Client: The target is the peptidase S26 domain-containing protein from Thripinae, or possibly one domain of it: MKSRLRSYCGTLAKVVGFGCTVRVFNDYFYFLVKLEGQSMEPTFHTGDFVIGERYPRNVSYGNILVARSPSDPNEYVVKRLAGLPGDVKHFGFLSLSKIPEGHMWLEGDNASVSKDSRVYGPVPQGLIVGRILYKVWPLSDVGAV

The starting minibinder is: SDEDYFKAYLLVQAIATIELIKRFEPDASPEETAAIVKGVLLIFAEEYKRNPPPPLRAKNPNQ

Consultant: All structures and binding outcomes here are computational estimates, and none has been measured.

Client: Does L20Y with V40A tend to improve or spoil binding?

Consultant: It is predicted to spoil it badly. In the starting design, binder L20 in the first helix rests against target F18, T21 and F25, while V40 in the second covers target V15, F18 and G19. The mutant has no reliable pose. A bulky, polar tyrosine may fit this greasy surface poorly, and alanine may leave a gap. The starting design remains the current lead.

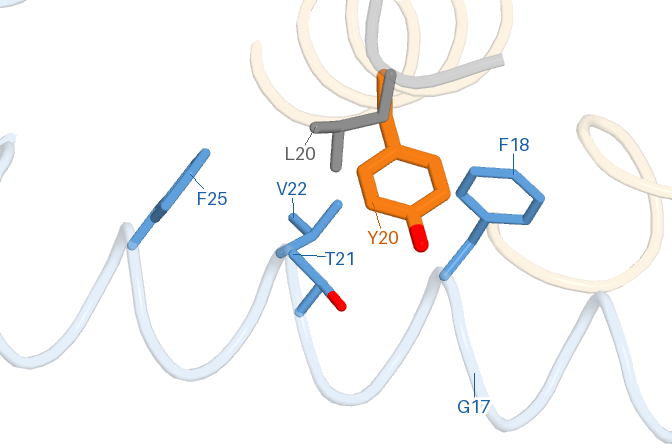
L20Y overlaid on the earlier design's pose near target F18, T21 and F25, with the old side chain gray, the new one orange and target residues blue. These views use one predicted model apiece and draw its polar contacts as dashes; a bond that most other predictions lack is treated as absent in the text.

Client: Is Y5I with A8F expected to increase affinity?

Consultant: No, a large decrease is expected. Early in the first helix, binder Y5 lies against target L32 and F49, and A8 against target F49 and W137. Again the mutant cannot be placed with confidence. Phenylalanine may overcrowd alanine's space, or tyrosine's ring may be missed.

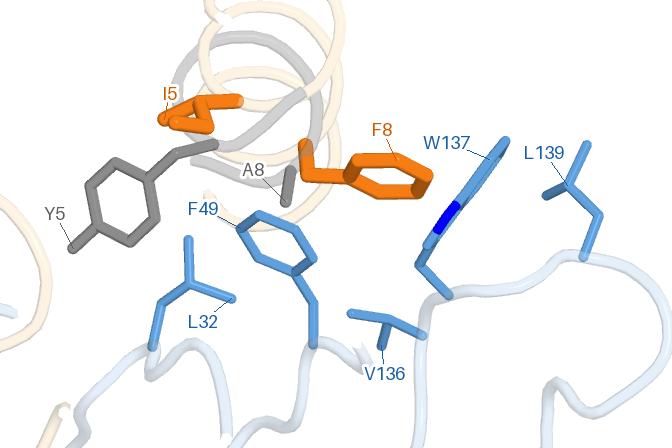
A8F and Y5I near target L32, F49 and W137.

Client: With A8V and Q63D, would the binder hold the target more firmly?

Consultant: Yes, much more firmly in the prediction. Binder V8 keeps target F49 and W137 and also reaches L32, plausibly filling a hydrophobic hollow. Binder Y5 gains a hydrogen bond to the target's L32 backbone, though binder D4 and K7 leave target W137. At the binder's tail, Q63 only grazes target K115 and D63 has no lasting contact. Valine is the likelier cause, but is not tested alone. This mutant becomes the current lead.

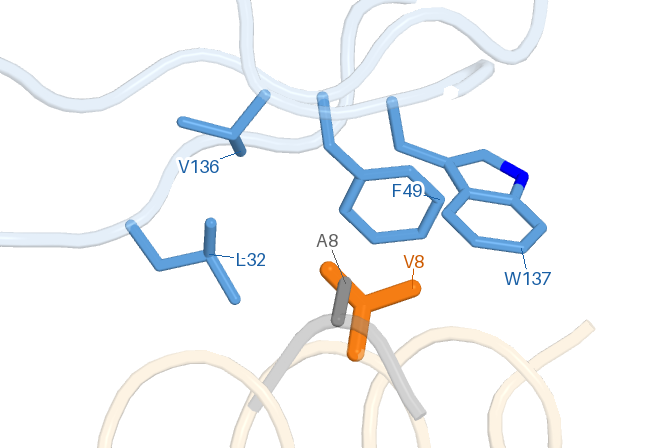
A8V among target L32, F49, V136 and W137.

Client: Do A16F and L56I tend to help or harm binding?

Consultant: They are predicted to help. In the first helix, binder A16 touches only target V22, whereas F16 also reaches the aromatic F25 and Y30. In the binder's strand, I56 keeps leucine's contacts with target F31, V33 and Y76 and its backbone hydrogen bond to target K34. The ring may bury more hydrophobic surface, and isoleucine suits strands, so either could contribute. Both mutations join the current lead.

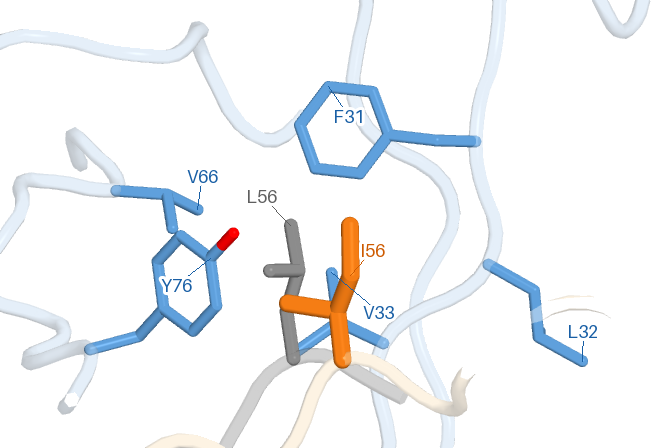
L56I beside target F31, V33 and Y76.

Client: Is Q13M with F16H expected to raise affinity?

Consultant: No, a steep fall is expected. Binder Q13, in the first helix, touches target V22 and hydrogen-bonds to N26; methionine merely rests against N26. Binder H16 keeps target V22 but loses F25 and Y30. The pair seems to put the wrong chemistry at both sites, removing a polar partner and making a hydrophobic contact smaller and more polar.

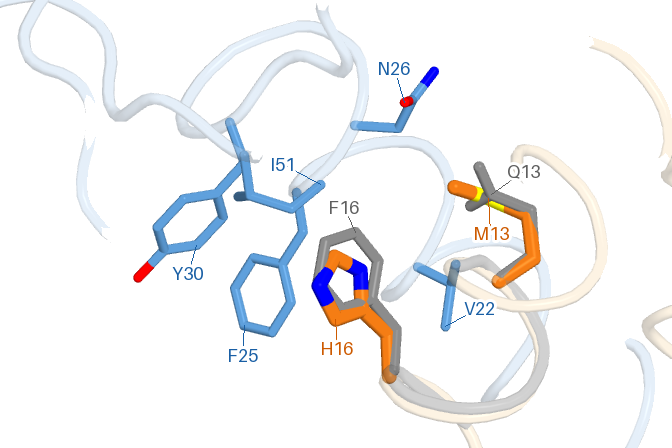
F16H and Q13M near target V22, F25, N26 and Y30.

Client: Would V8A and L20I give a firmer hold?

Consultant: No, the modelled hold is weaker. Back at alanine, binder position 8 keeps target F49 but loses L32 and W137, and binder Y5 loses its hydrogen bond to the target backbone. Binder I20 retains leucine's partners and adds target V22. This supports a role for valine at 8, although isoleucine's branching may also sit less well in the helix.

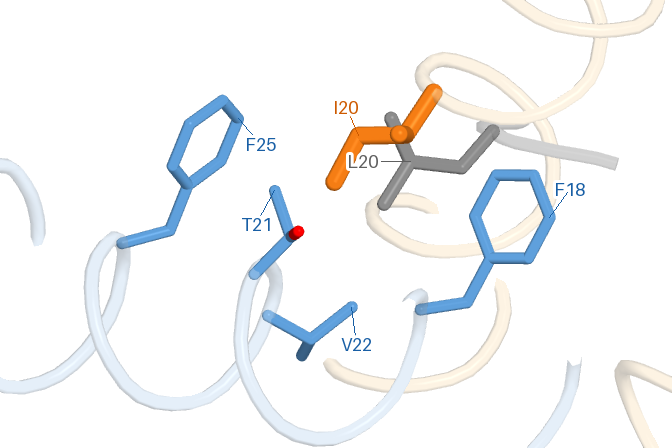
L20I against target F18, T21, V22 and F25.

Client: Does S1D with V37T tend to improve or spoil binding?

Consultant: It seems to do neither in the prediction. Binder position 1 only brushes target K34 as serine or aspartate, so the added charge forms no salt bridge. Position 37, in the binder's second helix, has no persistent target contact either way. The current lead stays.

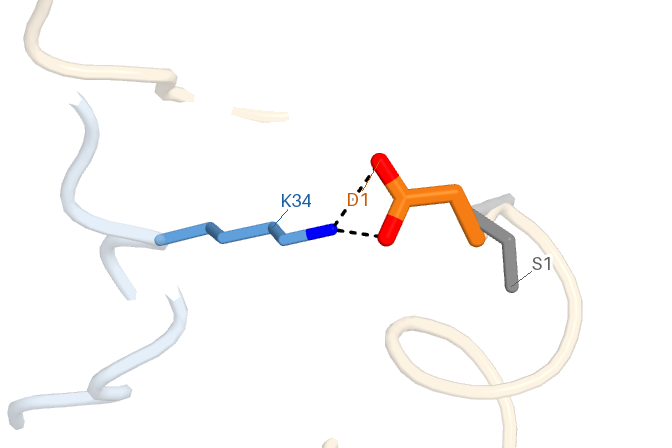
S1D near target K34.

Client: Should L11F with L20F be expected to increase affinity?

Consultant: No, a decrease is expected. In the binder's first helix, position 11 trades target W137 for L139. Binder F20 keeps leucine's partners and adds target V22, but binder F16 loses target F25. The new ring may be crowding its neighbour, so extra bulk need not improve the fit.

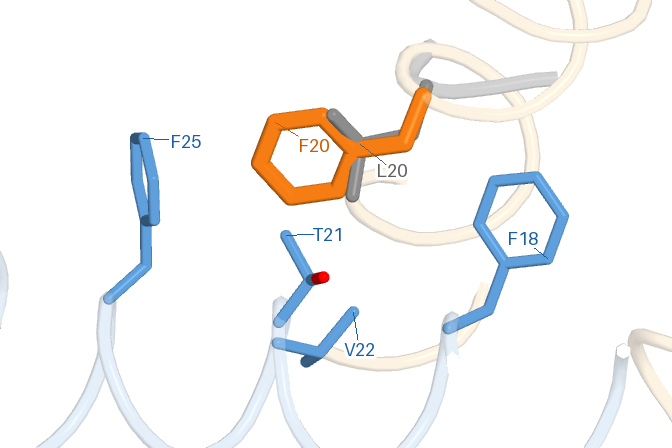
L20F against target F18, T21, V22 and F25.

Client: With T17V and V40T, would the binder grip more firmly?

Consultant: No, far less firmly by prediction. Binder T17, in the first helix, skims target F18 and V22, and valine skims only V22. Binder T40 keeps target V15 and F18 but loses G19. Threonine resembles valine in shape, but its hydroxyl may be costly to bury here. Binder F16 and L20 also lose target Y30 and F25, respectively.

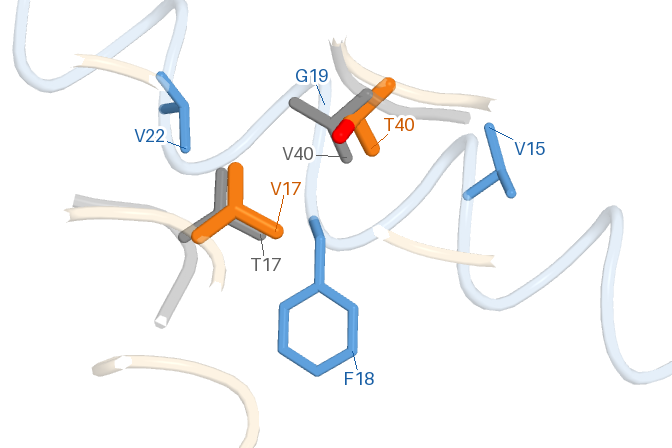
V40T and T17V near target V15, F18, G19 and V22.

Client: Do G39W and I56Q tend to strengthen or weaken binding?

Consultant: They are predicted to weaken it greatly. In the second helix, binder W39 leans on target V15, which glycine scarcely reaches. But binder Q56 gives up isoleucine's packing against target F31, V33 and Y76, along with the backbone bond to K34. A polar side chain probably anchors the strand poorly on that hydrophobic patch.

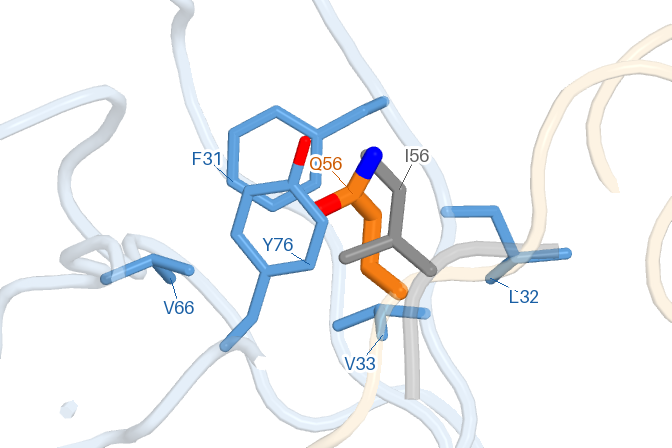
I56Q near target F31, V33 and Y76.

Client: Is an increase in affinity expected from E25I with I56P?

Consultant: No, a large decrease is expected. In the loop between the binder's helices, I25 still touches target K14 and F18 but cannot make glutamate's salt bridge to K14. Binder P56 loses the hydrophobic packing and the backbone bond to target K34. Proline lacks an amide hydrogen and restricts the backbone, which probably disturbs strand pairing.

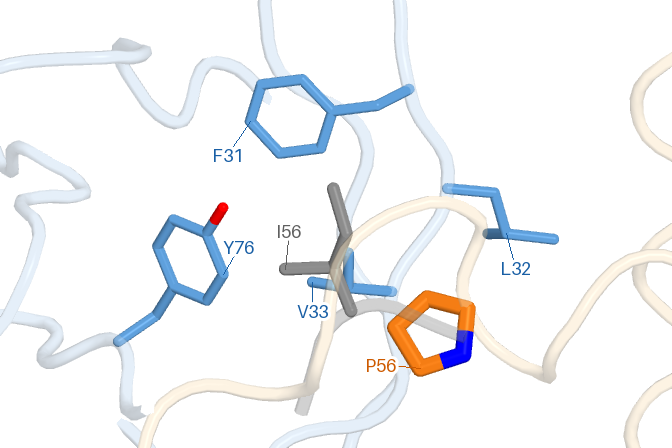
I56P near target F31, L32, V33 and Y76.

Client: Would the binder hold on more firmly with V8L and V12I?

Consultant: No, the computed hold is much weaker. Binder L8 keeps target F49 and W137 but loses L32, which binder I12 picks up while retaining valine's contact with target I51. Farther away, binder A58 loses its backbone bond to target K34. Enlarging these neighbours on the first helix may shift the binder enough to strain its strand.

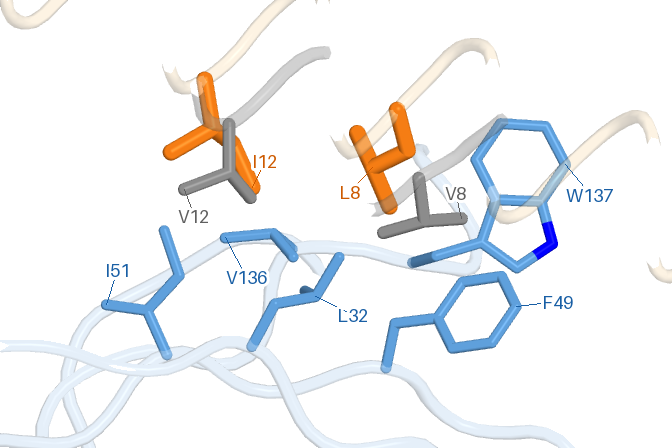
V8L and V12I among target L32, F49, I51 and W137.

Client: Does Y9I with E47L tend to improve binding or spoil it?

Consultant: It is predicted to spoil it severely, leaving no dependable pose. In the current lead, binder Y9 in the first helix only grazes target R23, N26 and L32, and binder E47 in the second only grazes target R23. Such light contacts do not explain so large a loss.

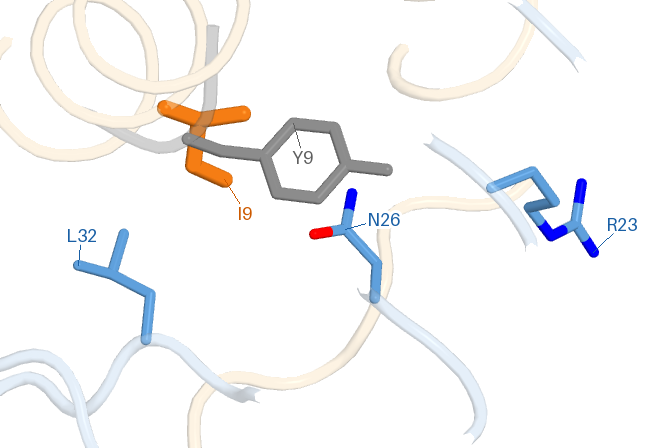
Y9I near target R23, N26 and L32.

Client: Are Q13V and F44W expected to increase affinity?

Consultant: No, a sharp drop is expected. Binder V13 keeps target V22 but, like methionine, loses the hydrogen bond to N26. In the second helix, binder W44 retains phenylalanine's contacts with target V22 and R23 but exchanges G19 for N26. Binder Y9 now hydrogen-bonds to target N26, while binder F16 and L20 lose aromatic partners, suggesting a less snug arrangement of the helices.

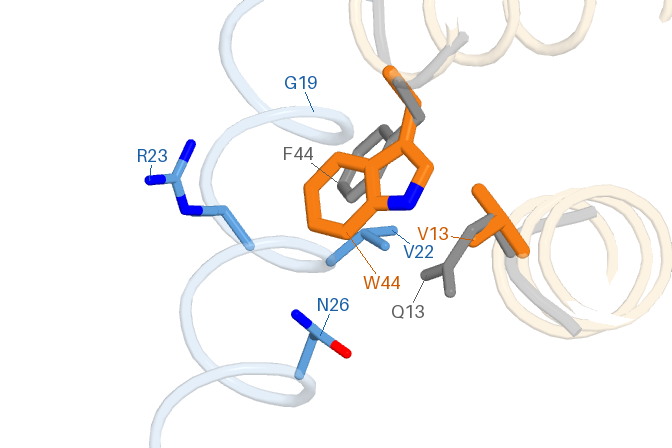
F44W and Q13V near target G19, V22, R23 and N26.

Client: With Y9W and V40Y, would the hold be firmer?

Consultant: No, it is modelled as far looser. Binder W9 makes fuller contact than tyrosine, meeting target N26, F31 and L32. Binder Y40, however, leaves target V15 and F18 and lies against G19 and V22. Valine may fit closely over the target's glycine, where a large ring would push the helices apart.

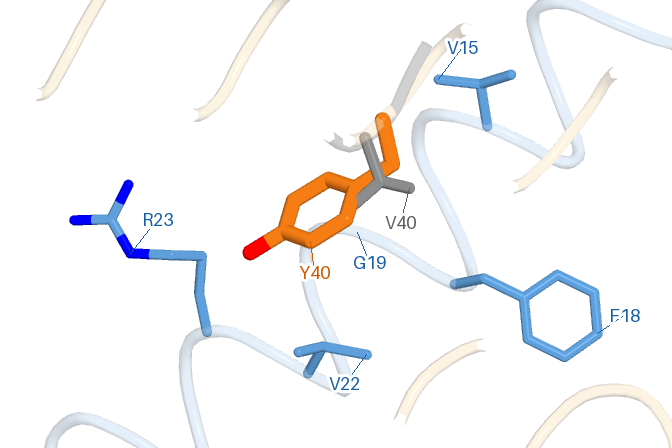
V40Y near target V15, F18, G19 and V22.

Client: Do F24M and E25V tend to help or hurt binding?

Consultant: They are predicted to hurt it. At the end of the binder's first helix, M24 still touches target F18, but without an aromatic ring. Binder V25 also keeps target F18, yet loses K14 and its salt bridge. Both replacements of E25 remove that charge pairing, which suggests it is useful.

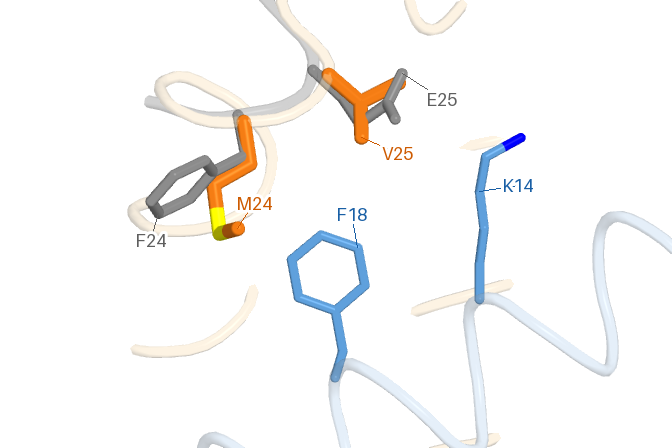
E25V and F24M beside target K14 and F18.

Client: Is I36F with K59R expected to raise affinity?

Consultant: No, a large decrease is expected, and no convincing pose emerges. In the current lead, binder I36 in the second helix sits against target K14 and F18. Binder K59, just past the strand, makes a salt bridge to target E75 and a backbone bond to Y76. Arginine preserves the charge, so crowding by phenylalanine is a plausible but unproven cause.

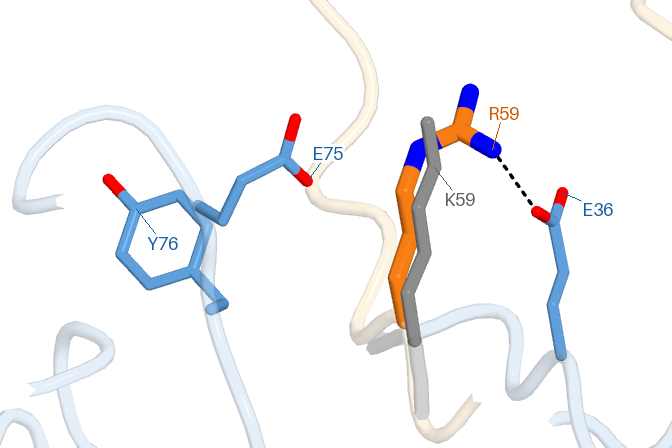
K59R near target E36, E75 and Y76.

Client: Would I36V and G39R make the binder hold more firmly?

Consultant: No, much less firmly in the model. The shorter binder V36 keeps target K14 and picks up V15, but loses F18. Binder R39 reaches target V15, as tryptophan does, again with no net benefit. It may act as a wedge, and its positive charge may sit poorly near target K14.

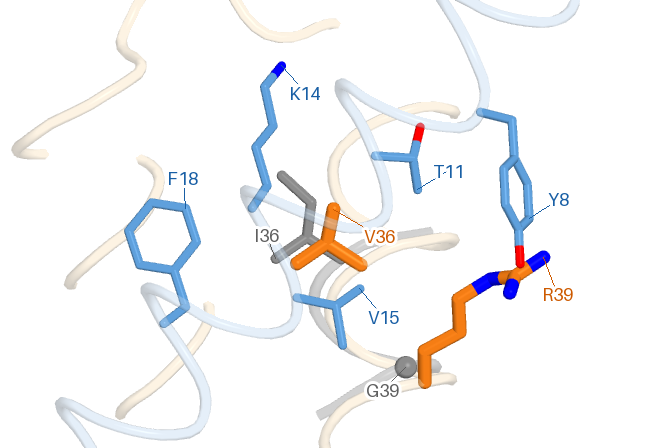
I36V and G39R near target K14, V15 and F18.

Client: Does T17I with E47I tend to improve or spoil binding?

Consultant: It is predicted to spoil it considerably. Binder I17 loses threonine's slight contact with target F18 and just brushes V22, while binder I47, like glutamate, hardly meets target R23. Binder Q13, F16 and L20 lose target V22, Y30 and F25, respectively. The first helix may have shifted, though the mutated residues' own contacts do not show why.

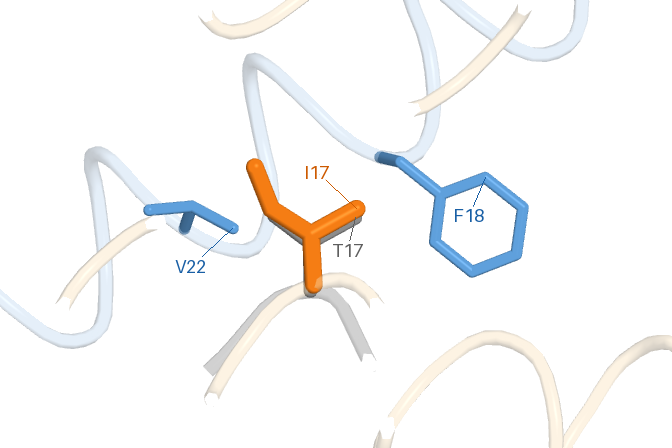
T17I near target F18 and V22.

Client: Which design comes out best overall?

Consultant: The current lead, carrying A8V, A16F, L56I and Q63D. It is predicted to bind far better than the start, with a confidently modelled interface. Its sequence is: SDEDYFKVYLLVQAIFTIELIKRFEPDASPEETAAIVKGVLLIFAEEYKRNPPPPIRAKNPND

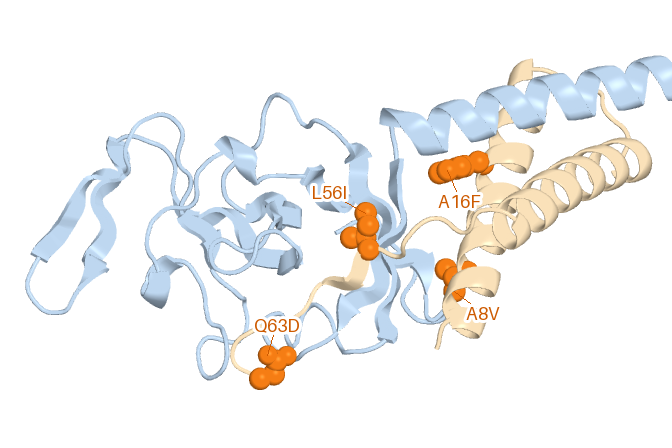
The whole final complex, with the target pale blue, the binder pale orange and side chains that differ from the start as orange spheres.

Client: What does this target want from a binder?

Consultant: The predictions favor closely fitted hydrophobic side chains, although paired mutations leave individual contributions uncertain. On the binder's first helix, they favor Y5, V8, L11 and V12 over the patch formed by target L32, F49, I51 and W137. Along the target's helix, they favor an aromatic ring at binder 16 reaching target F25 and Y30, with binder L20, I21, F24, I36 and V40 around target F18, and binder F44 over target G19 and V22.

The binder's strand is best served by a hydrophobic residue such as I56 and a backbone free to pair with target K34 and E36. The favored polar links join binder Q13 to target N26, binder E25 and E32 to target K14, binder R57 to target E36, and binder K59 to target E75.

The predictions argue against residues smaller or larger than valine at binder 8 and 40, replacing L20 or I36, bulk at 39, and glutamine or proline at 56. They also discourage swapping binder Q13, T17, E25 or E47 for hydrophobic residues, even where the existing contact looks slight.